# Building a minibinder for a greasy helical face on a DUF4388 domain

How do you hold on to a surface that is mostly oil but edged with charge? The target, a DUF4388 domain-containing protein from Bacteroidia, offers a face of packed helices lined with leucine, isoleucine and phenylalanine, with glutamates scattered among them. A binder needs greasy side chains to cover the first and well-placed polar ones to satisfy the second. Structures and outcomes here are all computed estimates, and only experiments could confirm them.

Target sequence: MKKFAANYLVSDSGIFLKNGIVVANDDGTVVEFIDTEGDLREIAQLLFFNGILITNCRFVKTPSDLPRHRSGDCLKSLIIRLVAELNEVTILNLIETGIQIQSQFPGMTIPEILLEITNFLLIDGKYSRQIVPGIFLLTGVNLTDLHFTPKSKLKKIL

Starting minibinder, the first parent: GKKYSKRYLRRLLDKVSYVVDEFDKEAKSYIRSGRKSKISESDVDKFTKNARSTLRKYEKRIDEGDEDIQDEVISFLRKLLAQLAIMFILAFSN

Structure prediction before any mutation:
Amino acid sequence: MKKFAANYLVSDSGIFLKNGIVVANDDGTVVEFIDTEGDLREIAQLLFFNGILITNCRFVKTPSDLPRHRSGDCLKSLIIRLVAELNEVTILNLIETGIQIQSQFPGMTIPEILLEITNFLLIDGKYSRQIVPGIFLLTGVNLTDLHFTPKSKLKKIL
Amino acid sequence: GKKYSKRYLRRLLDKVSYVVDEFDKEAKSYIRSGRKSKISESDVDKFTKNARSTLRKYEKRIDEGDEDIQDEVISFLRKLLAQLAIMFILAFSN
């Protein structure tokens, strides 16, 4: 098992921790979150990063069906399926999408924006089976107000 | 990358056109019902008008037998769908 910490930890379930620790298997599957309550301790095998840890970024795998008609399909489902057909990784560039949302709503923080994007990707639990495990690090952000900057970057670390 | 036939590209444009039209209807219905939205009907109109104009341009070029437009069309559709997802989030958030 590997342990990662950063200035902040954000999960797809809405967990938001200052100086939080994520414990993960070697394949990137999250085992637990540890709330340090802002008080980091020396722990064996702990890796600390400057930035925001993001867990379980959702990937839309290639959809099997893309309906052409209005057969009662949810609009969100149609958008996600088309994005997945034309893209190889996350359906949206999280950085570009987050920057655009934040520019229109400067009061929204990175954790709030990430939660909205995550909720957009959920369709009655069906996309939970398409989640690819992963630990991601968001860097180049303003850690005081939790805003994206032009230098923001997202990297998969596990 | 992947190569697509002109027939497949035309079908893709049709599918995206349908989704733009459905977004137009559903977002306006949501706003007109008095529900909170981060965007206005004017925002929806501007987005869908620009999207439809470009979609019709590519449909015409394909129908007229324009060659080698695949990269342009795919690049446009990727950008349009990303913007559509943002518009959806803003329209129906909260």
């Amino acid at each position: 098992m590997k342990k990662f910490a950063a200035n902040y930890l954000v999960s797809d379930s809405g967990i938001f921790l200052k100086n939080g620790i994520v414990v993960a298997n070697d394949d990137g599957t999250v085992v637990e979150f540890i709330d340090t309550e802002g008080d980091l301790r020396e722990i064996a095998q702990l890796l600390f990063f400057n930035g925001i840890l993001i867990t379980n970024c959702r990937f839309v795998k290639t959809p099997s069906d893309l309906p052409r008609h209005r057969s009662g399909d949810c609009l969100k489902s149609l958008i996600i399926r088309l994005v997945a057909e034309l893209n190889e990784v996350t359906i949206l560039n999280l950085i570009e999408t987050g920057i655009q949302i934040q520019s229109q709503f400067p009061g929204m923080t990175i954790p709030e924006i990430l939660l909205e994007i995550t909720n957009f990707l959920l369709i009655d639990g069906k996309y939970s089976r398409q989640i690819v495990p992963g630990i991601f690090l968001l860097t180049g952000v303003n850690l005081t107000d939790l805003h994206f900057t032009p230098k923001s970057k997202l990297k998969k670390i596990l | 990358g992947k190569k697509y036939s002109k027939r497949y590209l035309r079908r893709l444009l049709d599918k995206v056109s349908y989704v733009v039209d459905e977004f137009d209807k559903e977002a306006k219905s949501y706003i007109r019902s008095g529900r909170k939205s981060k965007i206005s009907e004017s925002d929806v109109d501007k987005f869908t008008k620009n999207a439809r104009s470009t979609l019709r341009k590519y449909e015409k070029r394909i129908d007229e037998g324009d060659e080698d437009i695949q990269d342009e069309v795919i690049s446009f559709l990727r950008k349009l769908l990303a913007q559509l997802a943002i518009m959806f989030i803003l329209a129906f958030s909260n």

Two binder helices do most of the work. On helix 1, Leu12, Lys15, Val19 and Phe23 lie along the target's Leu86, Leu82, Leu78 and Leu75. On helix 3, Leu81, Leu84, Ile86, Phe88 and Ile89 cover more of the greasy face, while the side chain of Arg78 hydrogen-bonds to the backbone of the target's Leu86. Each candidate below changes the current parent, and replaces it only if predicted to bind better.

## Q83K

Does the Q83K variant hold on to the target more tightly? Seemingly yes: predicted binding improves, and this candidate becomes the parent. Gln83, on binder helix 3, makes no steady contact with the target. Lys83 rests against the target's Thr97 and Ile101, probably because its longer chain can reach them.

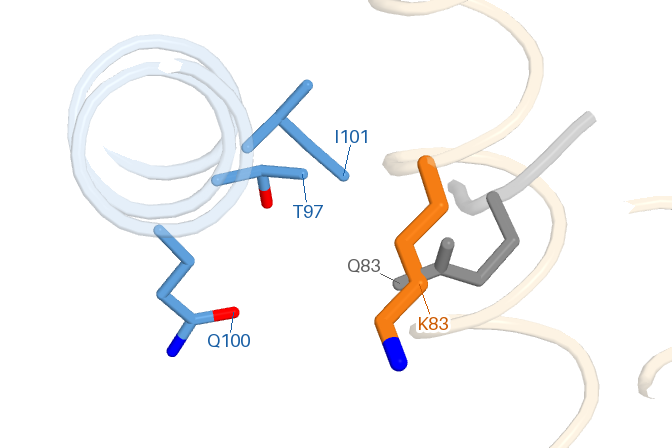
Close-up of Q83K, with the old side chain in gray, the new one in orange and the target's Thr97, Gln100 and Ile101 in blue. Throughout, dashed lines are the polar contacts of just the one model drawn; a bond that most other predictions lack is treated as absent in the text.

## F88T

When comparing with the parent, has the F88T version improved binding to the target? No, predicted binding declines sharply, and the parent stays. Phe88, on helix 3, lies against the target's Leu75, Lys76, Ile79 and Phe120. Thr88 still touches all four, so the list of neighbours hides the loss. The likely reason is size: threonine is much smaller and has no aromatic ring to cover this greasy patch.

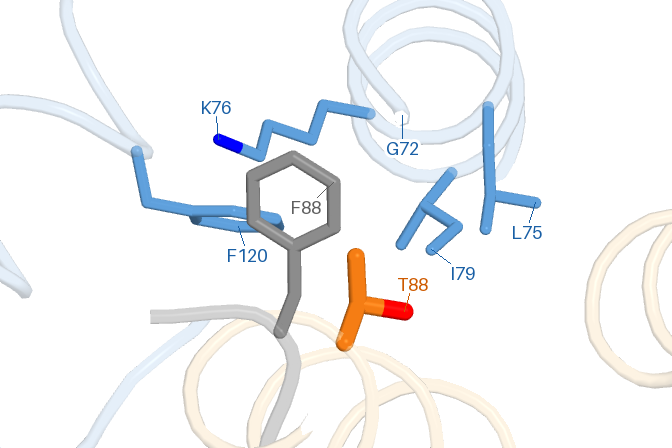
Close-up of F88T, showing the target's Gly72, Leu75, Lys76, Ile79 and Phe120.

## L84Y

Could you say whether L84Y is a favourable change for binding the target? No, it is predicted to be strongly unfavourable, and the parent is kept. Leu84, on helix 3, sits against the target's Ile79. With tyrosine there, the model offers no arrangement worth trusting, so its new contacts are unknown. A bulkier, more polar side chain may simply not suit the space leucine fills.

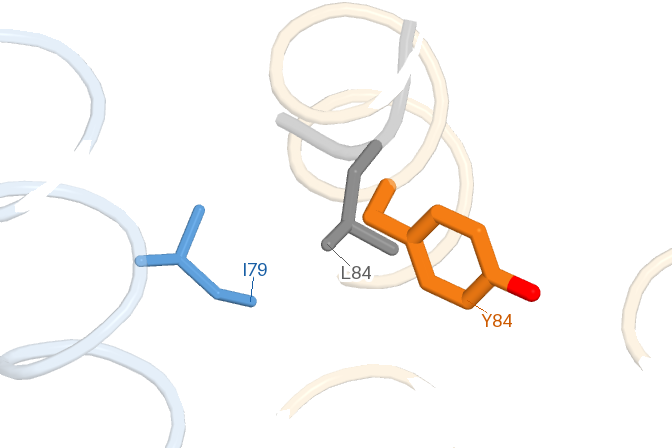
Close-up of L84Y, showing the target's Ile79.

## K38R, D43V and F92L

I'm worried that K38R, D43V and F92L together might wreck binding. Should I be? Yes, binding is predicted to worsen greatly, and the parent carries on. In the parent, the side chain of Lys38, in a loop, hydrogen-bonds to the backbone of the target's Gly107 and lies on Met108. Arg38 instead meets Phe105 and forms a salt bridge with Glu116. Asp43, on helix 2, touches Phe105, and Val43 touches nothing steadily. Residue 92 only grazes Leu75 either way. Losing the Lys38 hydrogen bond may contribute, but the three substitutions cannot be separated.

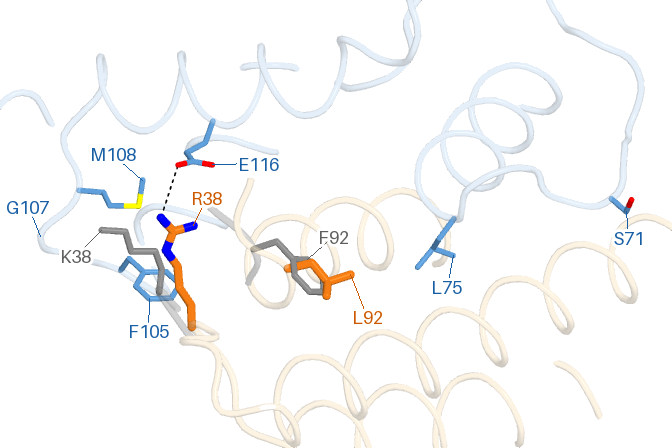
Close-up of K38R and F92L, showing the target's Ser71, Leu75, Phe105, Gly107, Met108 and Glu116.

## A85L and F92M

What do A85L and F92M do to binding? They weaken it severely, by prediction, and the parent is unchanged. Ala85, on helix 3, rests on the target's Phe120, while Phe92 makes only slight contact with Leu75. No reliable arrangement emerges for the pair. Leucine may be too large where alanine fits, though F92M could share the blame.

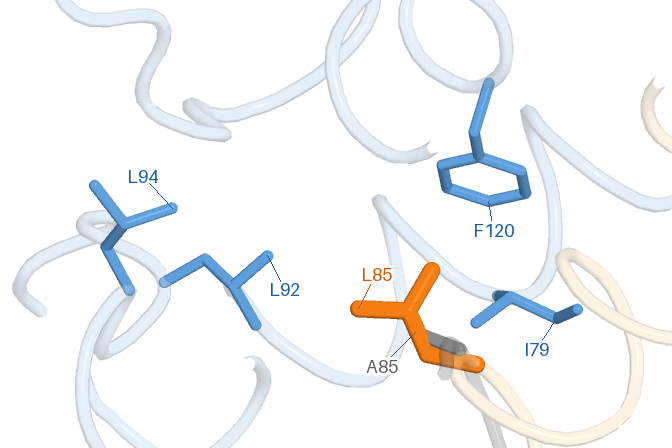
Close-up of A85L, showing the target's Ile79, Leu92, Leu94 and Phe120.

## V16Q

How would you characterise the impact of V16Q on the bound state? It is predicted to be strongly destabilised, so the parent remains. Val16, on helix 1, lightly touches the target's Leu82. Gln16 grazes both Leu82 and Leu86, yet the binder shifts in the model, and Leu84 loses Ile79 while Lys83 loses Ile101. A plausible reason is that a polar side chain is poorly matched to these two leucines.

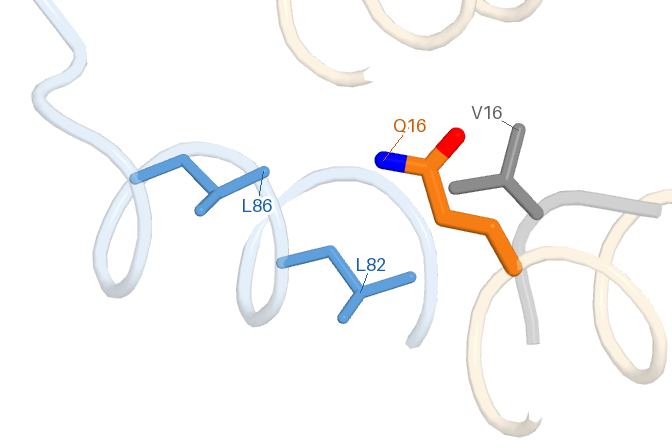
Close-up of V16Q, showing the target's Leu82 and Leu86.

## L12K, L77Y and R78Y

Does the variant with L12K, L77Y and R78Y hold on to the target more tightly? Seemingly not; its predicted grip loosens badly, and the parent stands. In the parent, Leu12 and Leu77 both pack against the target's Leu86, and the Arg78 side chain hydrogen-bonds to that residue's backbone. The variant has no dependable modelled pose. Tyrosine lacks arginine's positive charge and lysine is a poor match for a greasy neighbour, but which substitution matters most is unknown.

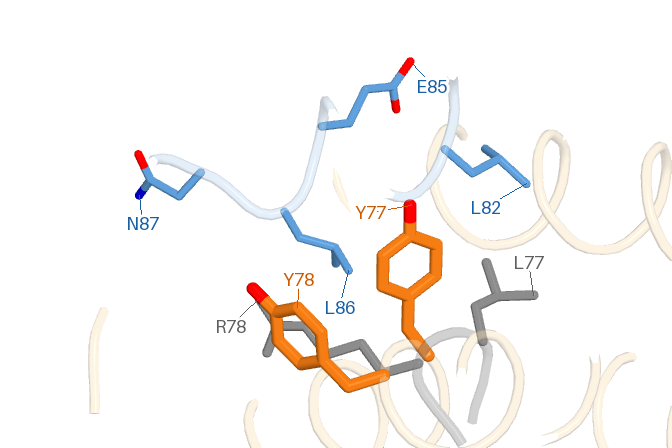
Close-up of R78Y and L77Y, showing the target's Leu82, Glu85, Leu86 and Asn87.

## L12I, F23R and R78N

When comparing with the parent, has the version with L12I, F23R and R78N improved binding? No, predicted binding falls a long way, and the parent is retained. Leu12 covers the target's Leu86, Phe23 covers Leu75, and Arg78 bonds to the Leu86 backbone and also touches Asn87. Again the model settles on no trustworthy pose. Placing a charged arginine where phenylalanine met a leucine is one likely cost among three changes.

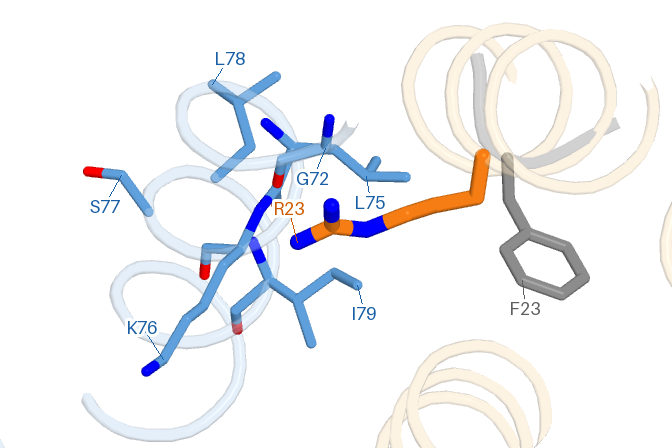
Close-up of F23R, with the variant laid onto the earlier design's pose, showing the target's Gly72, Leu75, Lys76, Ser77, Leu78 and Ile79.

## K15E

Is K15E a favourable change for binding the target? No, it is predicted to be unfavourable, though less drastically than many of the others, and the parent stays. Lys15, on helix 1, lies along the target's Leu82. Glu15 keeps that contact and gains salt bridges with Arg70 and Arg81, but it also comes near Glu85, which carries the same charge. That repulsion may offset the gains. The binder also shifts, and Lys83 loses Thr97 and Ile101.

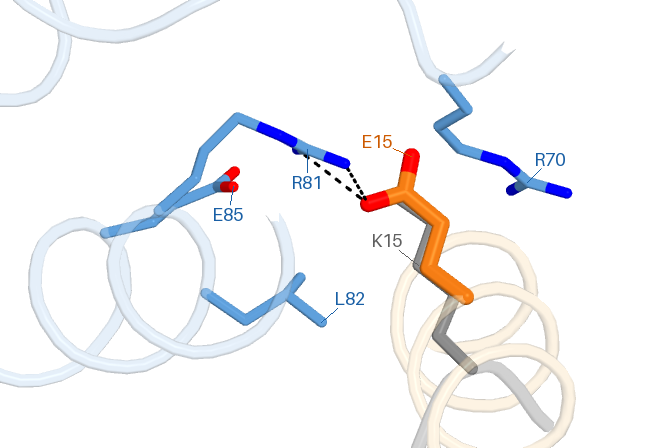
Close-up of K15E, showing the target's Arg70, Arg81, Leu82 and Glu85.

## R78K

Might R78K, which keeps the positive charge, wreck binding? Yes, binding is predicted to worsen greatly, and the parent keeps its arginine. Arg78, on helix 3, hydrogen-bonds through its side chain to the backbone of the target's Leu86 and packs on Leu86 and Asn87. Lys78 retains only the contact with Leu86. This is a single substitution, so it suggests that positive charge alone cannot replace arginine here.

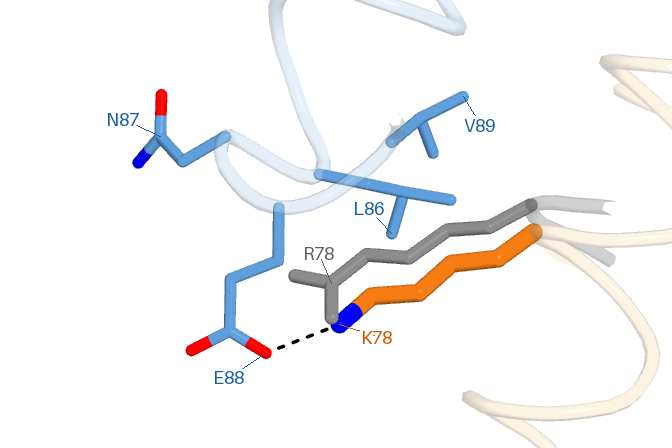
Close-up of R78K, showing the target's Leu86, Asn87, Glu88 and Val89.

## L12M, F23L and R35D

What do L12M, F23L and R35D do to binding? They weaken it greatly in the prediction, and the parent is kept. Met12 touches the target's Leu82 as well as Leu86, Leu23 still reaches Leu75, and residue 35, in a loop, touches nothing steadily before or after. Nearby, Val19 loses Leu82. These contacts do not account for so large a drop, and the three changes remain entangled.

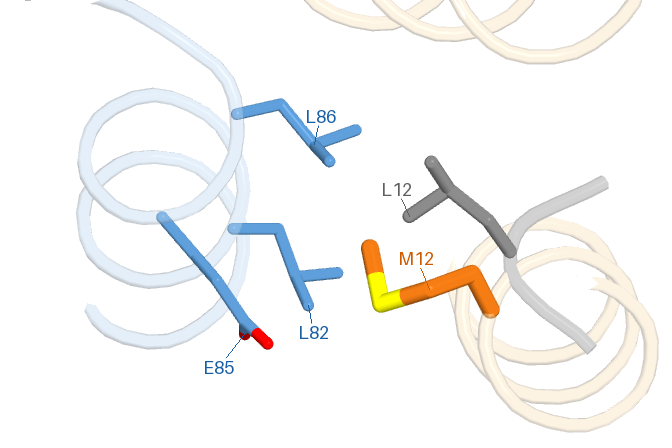
Close-up of L12M, showing the target's Leu82, Glu85 and Leu86.

## E26I and K38H

How would you characterise the impact of E26I and K38H on the bound state? It is predicted to be strongly destabilised, and the parent goes forward unchanged. On helix 1, Ile26 keeps Glu26's contact with the target's Leu75. In the loop, His38 gives up Lys38's hydrogen bond to the Gly107 backbone and lies on Phe105 instead. That lost bond is a possible cause, but E26I came along with it.

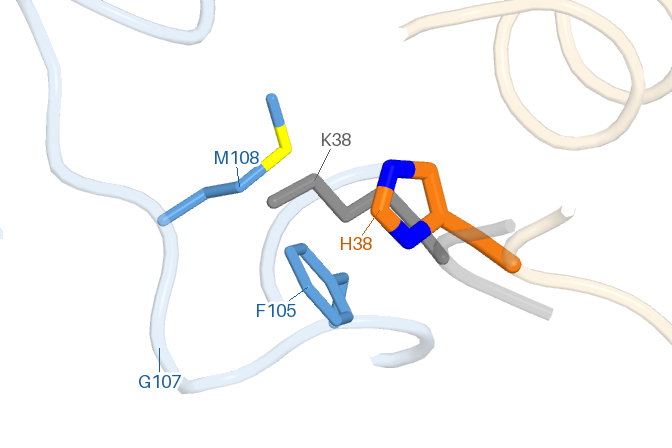
Close-up of K38H, showing the target's Phe105, Gly107 and Met108.

## E22I

Does the E22I variant hold on to the target more tightly? Seemingly not; its predicted grip loosens markedly, and the parent stays. Glu22, on helix 1, just brushes the target's Leu75, whereas Ile22 packs against it. On paper that looks like a gain. Lys83 does lose Thr97 and Ile101, but the contacts give no clear explanation for a fall this large.

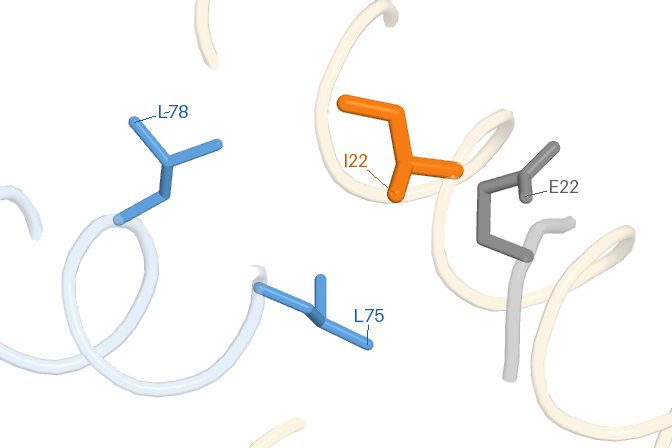
Close-up of E22I, showing the target's Leu75 and Leu78.

## A82L and F88Y

When comparing with the parent, has the version with A82L and F88Y improved binding? Yes, predicted binding improves, and this candidate becomes the new parent. Both residues are on helix 3. Ala82 touches only the target's Thr97; Leu82 adds Asn87 and Val89, as a larger side chain might. Tyr88 keeps all four of Phe88's neighbours and, unlike Thr88, keeps an aromatic ring. How the benefit divides between the two is unknown.

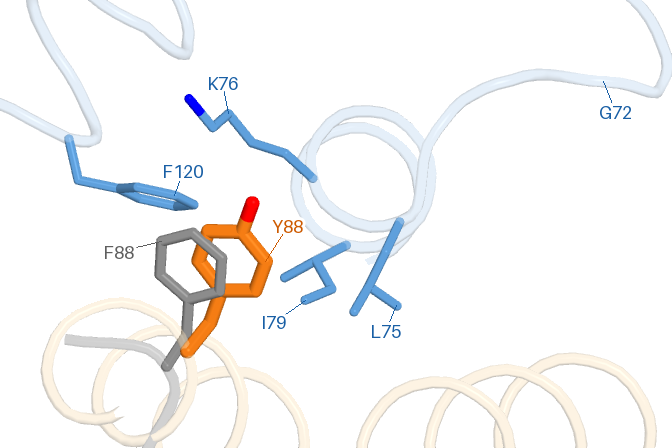
Close-up of F88Y, showing the target's Gly72, Leu75, Lys76, Ile79 and Phe120.

## K15I, I89H and L90E

Are K15I, I89H and L90E together a favourable change for binding the target? No, they are predicted to be unfavourable, and the parent with Leu82 and Tyr88 remains. Ile15 touches the target's Leu66 and Leu82. His89 trades Glu116, Ile117 and Phe120 for Pro106, and Glu90 loses Leu90's contacts with Phe105 and Met108. The binder also shifts. A charged side chain at 90 is a poor match for those greasy neighbours, which may be part of the cost.

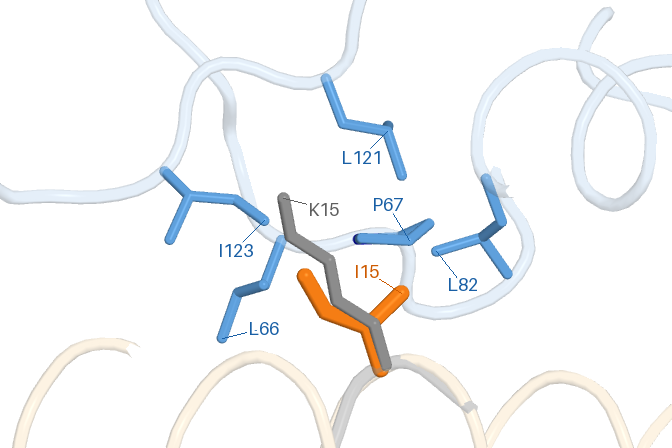
Close-up of K15I, with the old binder laid onto the new pose, showing the target's Leu66, Pro67, Leu82, Leu121 and Ile123.

## K46R, K79I and I89D

Should I worry that K46R, K79I and I89D might wreck binding? No, together they are predicted to enhance it, and this candidate becomes the parent. On helix 2, Arg46 gains a side-chain hydrogen bond to the backbone of the target's Gln104. On helix 3, Ile79 now packs on Asn93 and Glu96, where Lys79 had no steady contact. Asp89 gives up Ile89's neighbours and sits near Glu116, a like charge. The new contacts at 46 and 79 may outweigh that, but the trio was never split.

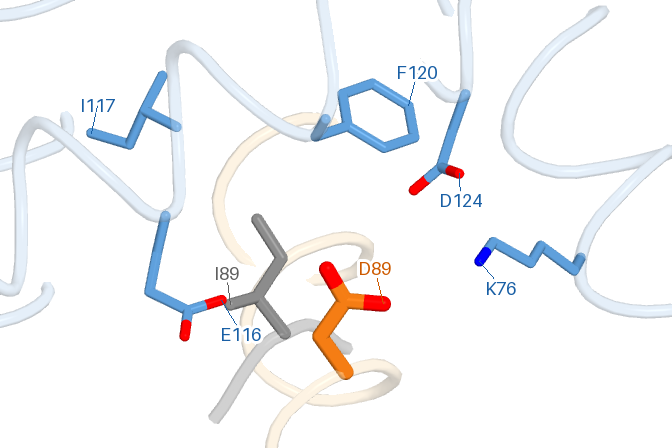
Close-up of I89D, showing the target's Lys76, Glu116, Ile117, Phe120 and Asp124.

## The design that results

The last candidate is the best overall, and is predicted to bind far better than the starting design. It carries Q83K, A82L, F88Y, K46R, K79I and I89D.

Final sequence: GKKYSKRYLRRLLDKVSYVVDEFDKEAKSYIRSGRKSKISESDVDRFTKNARSTLRKYEKRIDEGDEDIQDEVISFLRILLLKLAIMYDLAFSN

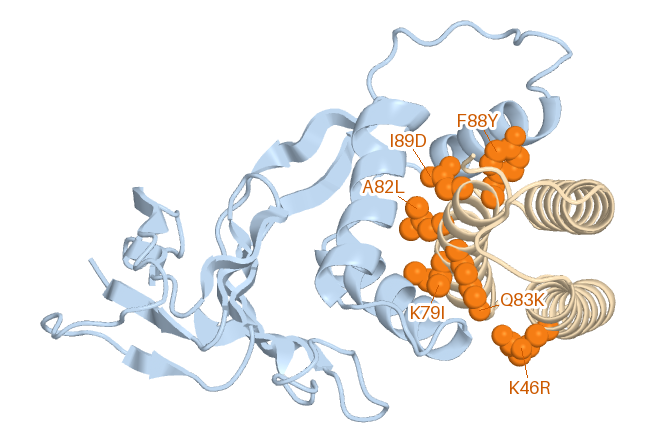
The whole final complex, with the target in pale blue, the binder in pale orange and the side chains that differ from the start as orange spheres.

## What this target wants from a binder

The predictions favor a helix 3 that combines greasy cover with one precise polar anchor. Binder position 88 needs a large aromatic side chain over the target's Leu75, Lys76 and Ile79: phenylalanine and tyrosine both serve, while threonine fails. Position 84 favors leucine over tyrosine against Ile79. Position 78 wants arginine, bonded to the Leu86 backbone; even lysine is a poor substitute. Lysine at 83 helps on its own, beside Gln100 and Ile101 in the final model.

On helix 1, keep valine at 16 rather than glutamine, and glutamate at 22 rather than isoleucine, although the contacts do not explain the latter. Lysine at 15 is preferred to glutamate; isoleucine there was tried only alongside other changes. Leucine at 12 and phenylalanine at 23 look worth keeping, as does lysine at 38 in the loop, but every test of those positions was mixed with others.

Leucine at 82, arginine at 46 and isoleucine at 79 belong to successful combinations, so their separate worth is unproven. Aspartate at 89 is tolerated in the best design, but its closeness to Glu116 is no reason to seek more negative charge there. Above all, avoid judging a substitution by its contacts alone: Thr88 keeps its neighbours and Ile22 gains one, yet both are predicted to bind far worse.